# Shaping a Minibinder Against a SnoaL-like Protein

The target is a SnoaL-like domain-containing protein from Streptomyces: MRLTLTDPLSGTLHAFLTRHTVQERNKALALALVESANRGEPCLLTALFAPDRPLLVCDSVLADGDHVALRLTATTGTAARCLFAEFRFDGEGRITEHHTTPRADAGPPAVTDHHPLPPAPRRPQGLAER

The starting design is a 74-residue minibinder: NILRKYRLKLIKEIYEMLLSYLKIVAKKNGIDPKLLNEVKRALRSIYEEARKNDEKSPETVLEEMMRKVEDAAQ

Here is the predicted structure of the unmutated complex.
């Protein structure tokens, strides 16, 4: 991209900064959830550990578009475990999807009403279903 | 509050990136120093007001600053 007074670079810069601004907002919102969980407030993250109340430390945060991923360490007493949490945001900053690994415990992954897809030839890698 | 901290950090990043952009464009295109200084003063004014006004979103700050930059690019 060339930098000139009259070229469309300012429009490209505007689009970049707009995307960057939204991604930073979404990261801040996700980190605010971690703080809420550590304060003992009901939130998306606290249901995973109920009735326990681990201390959550965010080890990394990444955003891409409307998606945010966190890597967390959850510590209860002397035990620590690693979690990954993923969130998707709408234009107003509301969480529209979330997923944690290990999953918020609603039981093992079940065959749902649409699931599984017809078997394809098995791939060499051991991809997790669902 | 983490959200307030992120707002202030982001507003500063926007301001600093736009100042860096103006420096690059001015060097490459030989912009009138008076015009460059006028735009820099306008960006600084927007930045300082945004630091005082907690209700102004980073998106609004970006739009106001981009308007000044784009008007000067005419």
């Amino acid at each position: 991209m060339r930098l000139t007074l009259t070229d469309p670079l300012s429009g490209t810069l505007h689009a970049f900064l707009t995307r960057h601004t939204v991604q930073e907002r979404n990261k801040a919102l996700a980190l605010a959830l971690v703080e809420s969980a550590n304060r003992g407030e009901p939130c998306l993250l606290t249901a995973l550990f109920a009735p326990d109340r681990p201390l959550l430390v965010c080890d990394s945060v990444l955003a891409d578009g409307d998606h945010v991923a966190l890597r967390l360490t959850a510590t209860t007493g002397t035990a620590a475990r690693c979690l990954f949490a993923e969130f998707r945001f709408d234009g107003e900053g509301r969480i529209t999807e979330h997923h944690t690994t290990p999953r918020a415990d609603a039981g093992p992954p079940a065959v749902t009403d649409h699931h599984p897809l017809p078997p394809a030839p098995r791939r060499p890698q051991g991809l997790a279903e669902r | 509050n983490i959200l307030r901290k992120y707002r202030l950090k982001l507003i500063k990043e926007i301001y600093e990136m736009l100042l860096s952009y103006l420096k690059i464009v001015a060097k490459k295109n030989g912009i009138d120093p008076k015009l460059l200084n006028e735009v820099k003063r306008a960006l600084r004014s927007i930045y300082e007001e945004a630091r005082k006004n907690d209700e102004k979103s980073p998106e609004t700050v970006l739009e106001e600053m981009m308007r000044k930059v784009e008007d000067a690019a005419q």

The site follows a helical stretch of the target from L9 to E35, together with the loop before it. Leucines and alanines there alternate with polar residues such as target H14, T21 and E24. The binder approaches with its helices 1 and 3.

All structures and binding effects described here come from computation rather than measurement. Each step makes substitutions in the parent sequence, the best design so far, and only a variant that improves on it is carried forward.

## Helix 3 and a binder loop

Step 1 changes I to V at position 31 and E to D at position 70. Binder I31, in a loop, has no lasting contact with the target, while E70 in helix 3 just grazes target H14. The prediction is essentially no change in affinity. V31 reaches target L3 and D70 has no steady partner, so these conservative changes seem to trade one marginal contact for another.

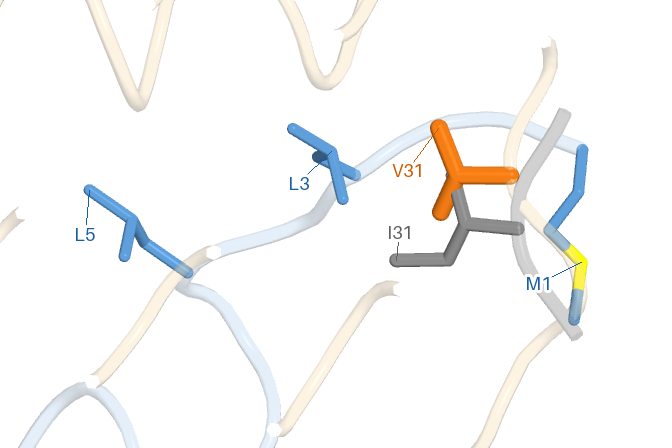
I to V at position 31 near target M1, L3 and L5, with the old side chain gray, the new one orange and target residues blue. The close-ups each come from a single predicted structure, whose polar contacts are dashed; the text follows the consensus of the predictions, so the two can differ.

Step 2 changes P to A at position 58 and M to F at position 66, both in helix 3. P58 brushes target T21, and M66 rests against target H14. Predicted binding is about equivalent to that of the parent sequence. A58 keeps the light touch, and F66 meets target S10 as well as H14. There appears to be room for a ring, though the pair brings no clear benefit.

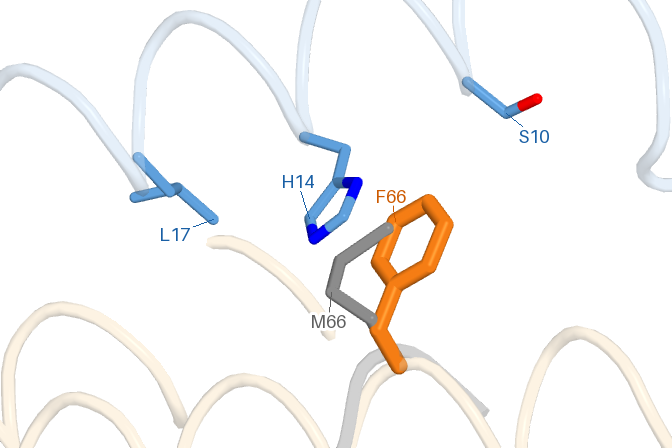
M to F at position 66, with target S10, H14 and L17.

Step 3 changes E to L at position 59 and L to N at position 62. E59 lies against target T21, and L62 nestles among target H14, L17 and T18. With both introduced, the computed verdict is severe impairment, and the binder cannot be placed reliably. A plausible cause is that asparagine brings a polar amide into a space that leucine fills with hydrocarbon.

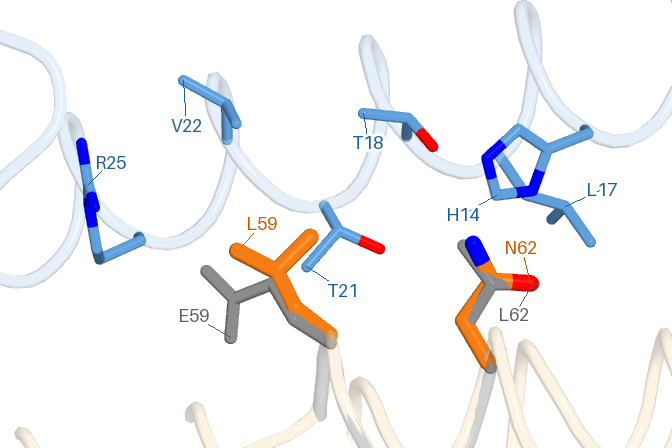
L to N at position 62 and E to L at position 59, with target H14, L17, T18 and T21.

Step 4 changes P to K at position 58, E to Q at position 70 and A to L at position 73. The first two lightly touch target T21 and H14, respectively, and A73 sits against target L5. According to the prediction, this variant binds far worse than the parent sequence. No dependable pose emerges, so contacts cannot tell us whether added bulk or altered charge is responsible.

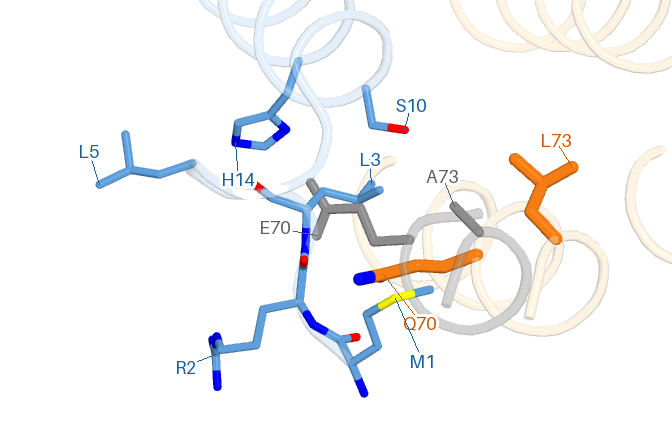
E to Q at position 70 and A to L at position 73, with target L3, L5, S10 and H14.

## The two helices around target L13 and H14

Step 5 changes M to I at position 17, Y to H at position 21 and R to Q at position 67. In helix 1, M17 contacts target F16 and L17, and Y21 contacts target L9 and L13. R67 in helix 3 has no regular partner. According to the structural model, the substitutions increase binding, and the variant becomes the parent sequence.

The binder shifts, and its A73 leaves target L5. I17 now covers target L13 and L17, while Q67 reaches target M1 and L3. H21 retains the leucine contacts and adds a hydrogen bond to target S10. A compact polar ring probably suits this mixed patch, although the gain belongs to the three substitutions together.

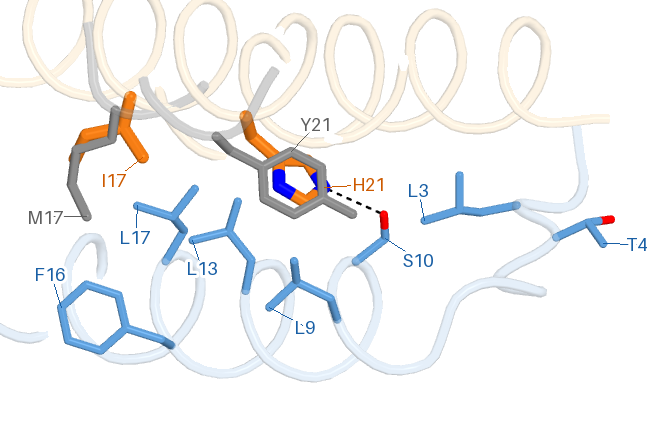
Y to H at position 21 and M to I at position 17, with target L9, S10, L13, F16 and L17.

Step 6 changes L to F at position 62 and E to Q at position 63. L62 still sits among target H14, L17 and T18, and E63 hydrogen-bonds to that same histidine. The modelled complex is greatly destabilized and has no trustworthy arrangement. The rigid ring may fit poorly in leucine's place, or a neutral amide may be a weaker partner for histidine than a carboxylate.

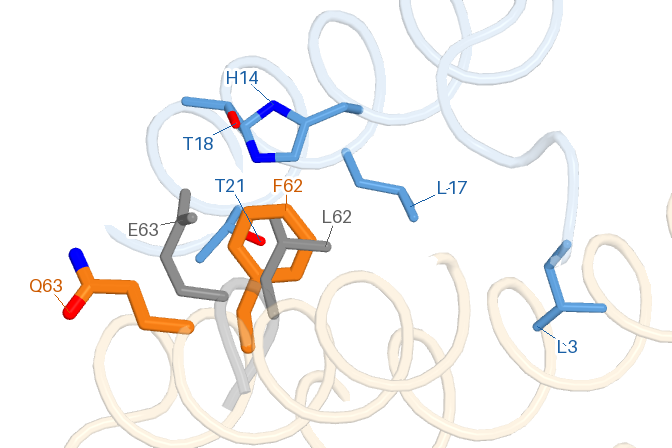
L to F at position 62 and E to Q at position 63, with target H14, L17 and T18.

Step 7 changes M to K at position 66 and E to F at position 70. M66 touches target H14, and E70 now lies along target T4 and L5. The result is a large predicted loss in affinity, with the binder's position uncertain. Lysine may bury a charge, while phenylalanine removes a polar group beside the target's loop.

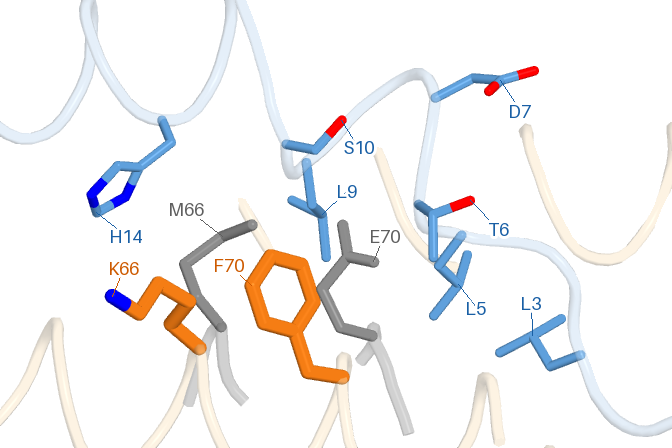
E to F at position 70 and M to K at position 66, with target L5, T6, S10 and H14.

Step 8 changes P to L at position 58, L to T at position 62 and Q to D at position 67. P58 skims target T21, L62 contacts target H14, L17 and T18, and Q67 meets target M1 and L3. Modelled binding is judged far worse, and no reliable pose is found. Threonine may be too short and polar to replace leucine, though either companion could contribute.

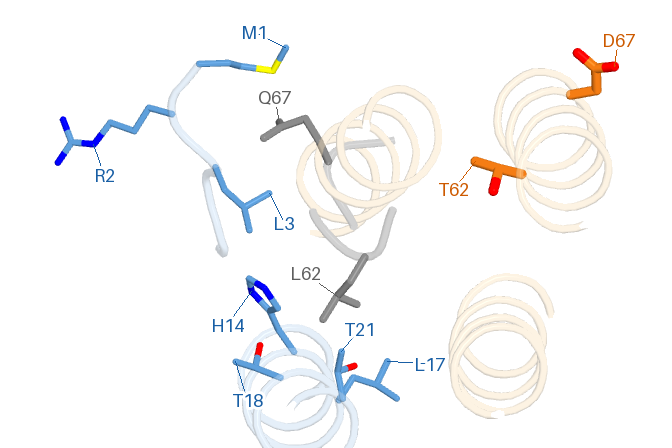
L to T at position 62 and Q to D at position 67, overlaid on the parent's pose, with target M1, L3, H14, L17 and T18.

## The starts of helices 1 and 3

Step 9 changes I to V at position 2 and Y to T at position 6, early in helix 1. I2 contacts target L31, A32 and E35, and Y6 leans on target A28. With these introduced, the predicted verdict is improvement, and both are carried forward.

V2 keeps its partners and adds target A28, while T6 touches target E24 as well as A28. Farther off, binder E63 settles against target H14. Alanines leave this part of the target's surface low, and smaller binder side chains may let the helices nest more closely there.

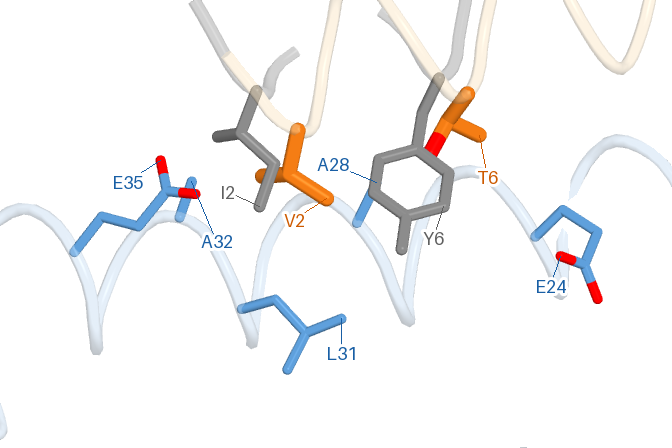
I to V at position 2 and Y to T at position 6, with target E24, A28, L31, A32 and E35.

Step 10 changes L to Q at position 3 and E to T at position 63. Binder L3 covers target A28, L29 and A32, and E63 touches and hydrogen-bonds to target H14. The variant is predicted to bind far worse than the parent sequence. In a shifted pose, Q3 retains only target A32, T63 has no lasting contact, and binder V2 loses target A28. Glutamine probably suits the nonpolar patch poorly, and threonine seems too short to reach the histidine.

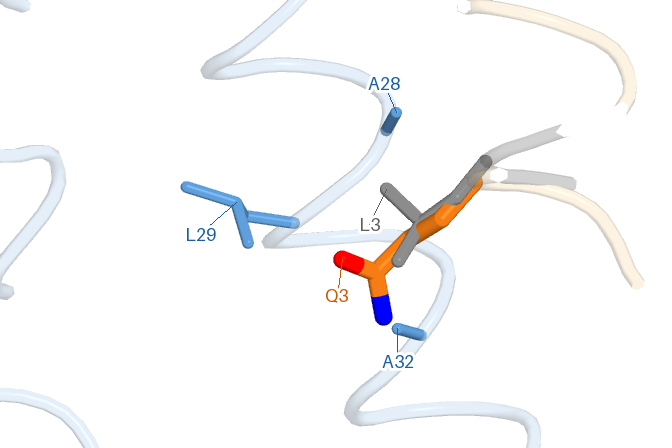
L to Q at position 3, with target A28, L29 and A32.

Step 11 changes E to L at position 59 and E to D at position 63. E59 rests on target T21 and forms a salt bridge with target R25, while E63 hydrogen-bonds to target H14. In the structural model the pair increases binding, giving a new parent sequence.

L59 gives up the salt bridge but spreads across target T18, T21 and V22, whose methyl groups plausibly favor leucine. D63 preserves the hydrogen bond and touches target M1. Elsewhere, binder Q67 gains a hydrogen bond to the backbone of target T4, and binder L18 eases away from target L17. Since L59 is accommodated here, N62 becomes the likelier cause of the loss in step 3, although the backgrounds differ.

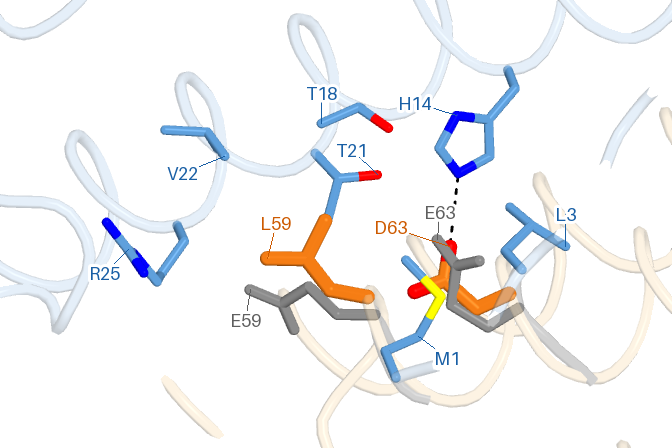
E to L at position 59 and E to D at position 63, with target M1, H14, T18, T21, V22 and R25.

## The middle of the site, around target T21

Step 12 changes I to L at position 14, in helix 1, and P to Y at position 58. Both original residues only graze target T21. The computed outcome is a strongly destabilized complex with no well-defined pose. Such faint contacts do not explain the loss, though the substitutions might disturb how the binder's own helices fit together.

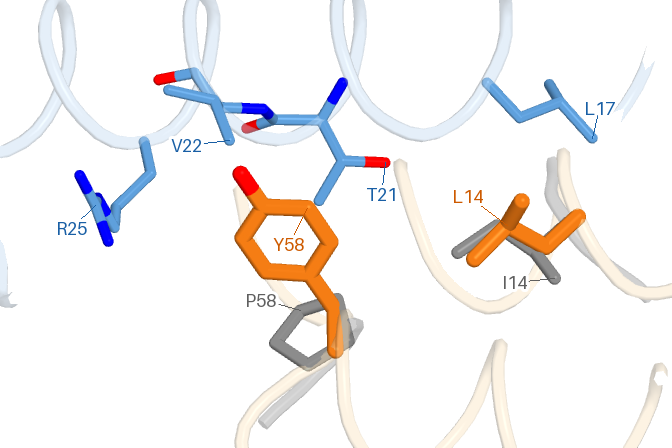
P to Y at position 58 and I to L at position 14, overlaid on the parent's pose, with target L17, T21, V22 and R25.

Step 13 changes K to A at position 9 and I to K at position 14. These helix 1 residues lightly touch target E24 and T21, respectively. Predicted affinity falls sharply. Neither new residue holds a contact, and the binder moves, separating its V2 from target L31, its T6 from target E24 and its E13 from target H20. One possibility is that I14 supports the binder's core, where a charge would be costly.

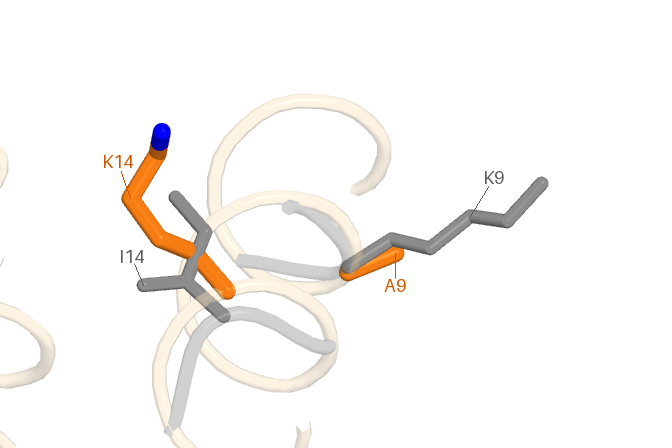
I to K at position 14 and K to A at position 9, with the old binder overlaid on the new pose and no target residue near enough to draw.

Step 14 changes N to S at position 1, E to K at position 13 and N to D at position 53. Binder N1 brushes target E35, E13 hydrogen-bonds to target H20, and N53, in a loop, has no steady partner. Binding is computed to be roughly equivalent, so the parent sequence stays.

S1 and D53 behave like their predecessors, and K13 also bonds to target H20, perhaps because histidine can either donate or accept a hydrogen bond. Binder M66, Q67 and E70 lose interactions with target S10, T4 and T6, respectively, at no evident net cost.

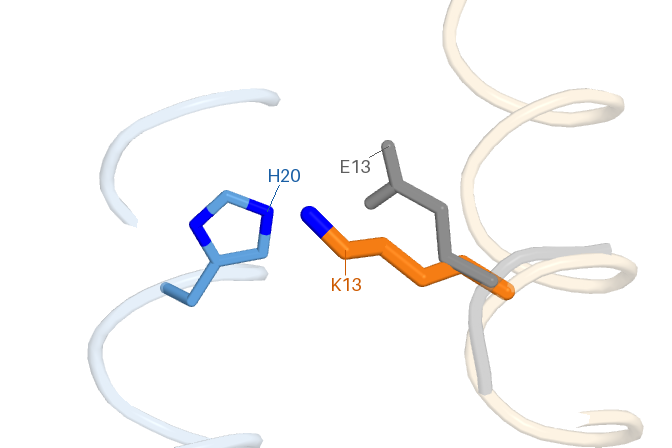
E to K at position 13, with target H20.

Step 15 changes L to I at position 10 and L to F at position 59. L10 in helix 1 contacts target T21 and E24, and L59 spans target T18, T21 and V22. The expected effect on binding is severe impairment. I10 keeps its partners, but F59 loses target T18 and the pose shifts. Although binder L18 closes on target L13 and L17, binder I17 loses target L13, and H21 parts from target S10. Altered shape at the middle of the site may lever helix 1 out of register.

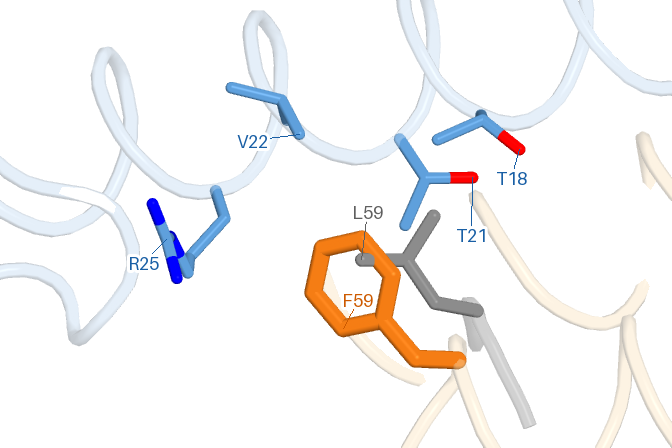
L to F at position 59, with target T18, T21, V22 and R25.

## The nonpolar faces of both helices

Step 16 changes L to V at position 3 and L to A at position 62. Binder L3 lies over target A28, L29 and A32, and L62 among target H14, L17 and T18. According to the prediction, the variant binds far worse, and its placement is unresolved. Both replacements remain nonpolar, which suggests that reach matters at one or both positions.

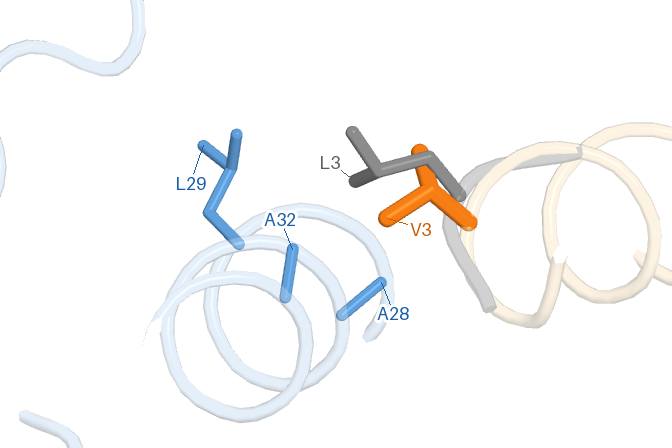
L to V at position 3, overlaid on the parent's pose, with target A28, L29 and A32.

Step 17 changes L to F at position 18 and L to Y at position 62. L18 in helix 1 only skirts target L13 and L17, whereas L62 sits firmly against target H14, L17 and T18. The model shows greatly decreased binding and no credible pose. Two aromatic rings may overcrowd the space around target L17.

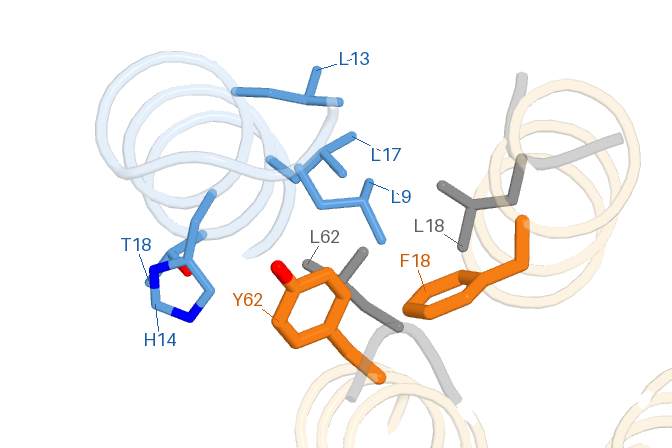
L to Y at position 62 and L to F at position 18, with target L13, H14, L17 and T18.

Step 18 combines L to V at position 3, L to F at position 18 and L to T at position 62. The first leucine covers target A28, L29 and A32, the second grazes target L13 and L17, and the third meets target H14, L17 and T18. The predicted complex is strongly destabilized, with no reliable contacts to inspect. Each substitution has appeared in an earlier loss, and extra bulk at position 18 apparently fails to compensate for less at position 62.

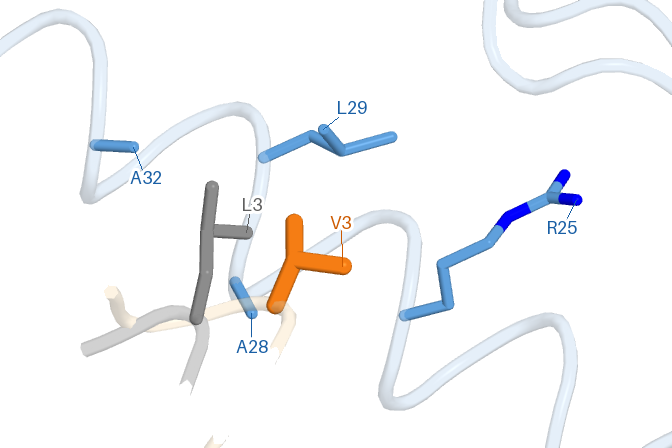
L to V at position 3, overlaid on the parent's pose, with target R25, A28, L29 and A32.

Step 19 changes Y to H at position 15 and M to F at position 66. Y15 in helix 1 makes no lasting target contact, while M66 is by now surrounded by target L3, L5, S10, L13 and H14. Predicted affinity is about unchanged, and the parent sequence stays. H15 remains unengaged, F66 adds target L17, and binder Q67 loses its hydrogen bond to target T4. As in step 2, the ring seems tolerated without a clear advantage.

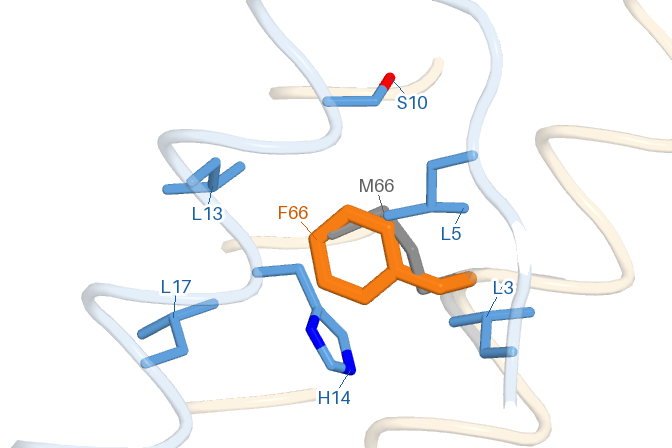
M to F at position 66, with target L3, L5, S10, L13, H14 and L17.

## The whole interface

The best design carries the substitutions of steps 5, 9 and 11 and is predicted to bind far better than the start, with a confidently modelled interface.

Its sequence is: NVLRKTRLKLIKEIYEILLSHLKIVAKKNGIDPKLLNEVKRALRSIYEEARKNDEKSPLTVLDEMMQKVEDAAQ

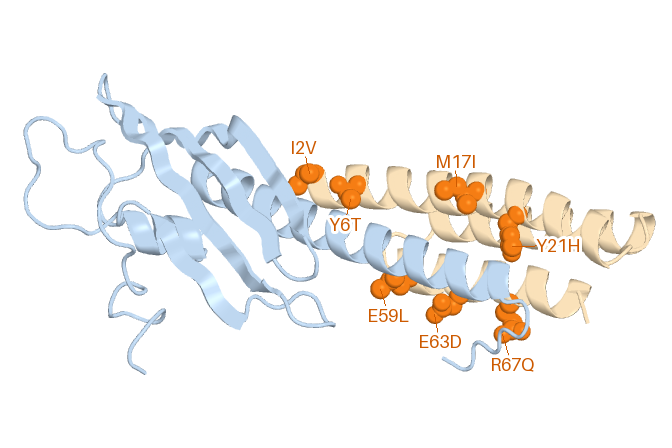
The final complex, with the target pale blue, the binder pale orange and side chains that differ from the start as orange spheres.

Along binder helix 1, the predictions favor compact V2 and T6 beside a full-length L3, together covering the patch around target A28 and A32. Binder L10 meets target T21 and E24, aliphatic I17 covers target L13 and L17, and H21 combines ring contacts with a hydrogen bond to target S10. Position 13 can bond to target H20 with either glutamate or lysine, and binder K28 forms a salt bridge with target D7.

Along helix 3, they favor leucine at position 59 against target T18, T21 and V22, leucine at position 62 against target H14, L17 and T18, and a carboxylate at position 63 for target H14. Position 66 accepts a large nonpolar residue, methionine or phenylalanine. Polar Q67 and E70 hydrogen-bond to the target's loop at T4 and T6.

The predictions argue most consistently against replacing binder L62, since every variant with a smaller, polar or aromatic residue there fares far worse. They also discourage shortening L3 or making it polar, removing the acid at position 63, placing lysine at position 14 or 66, and adding bulk at position 58 or an aromatic ring at position 18, 59 or 70. Because every step changes several residues, these preferences are inferences from combinations.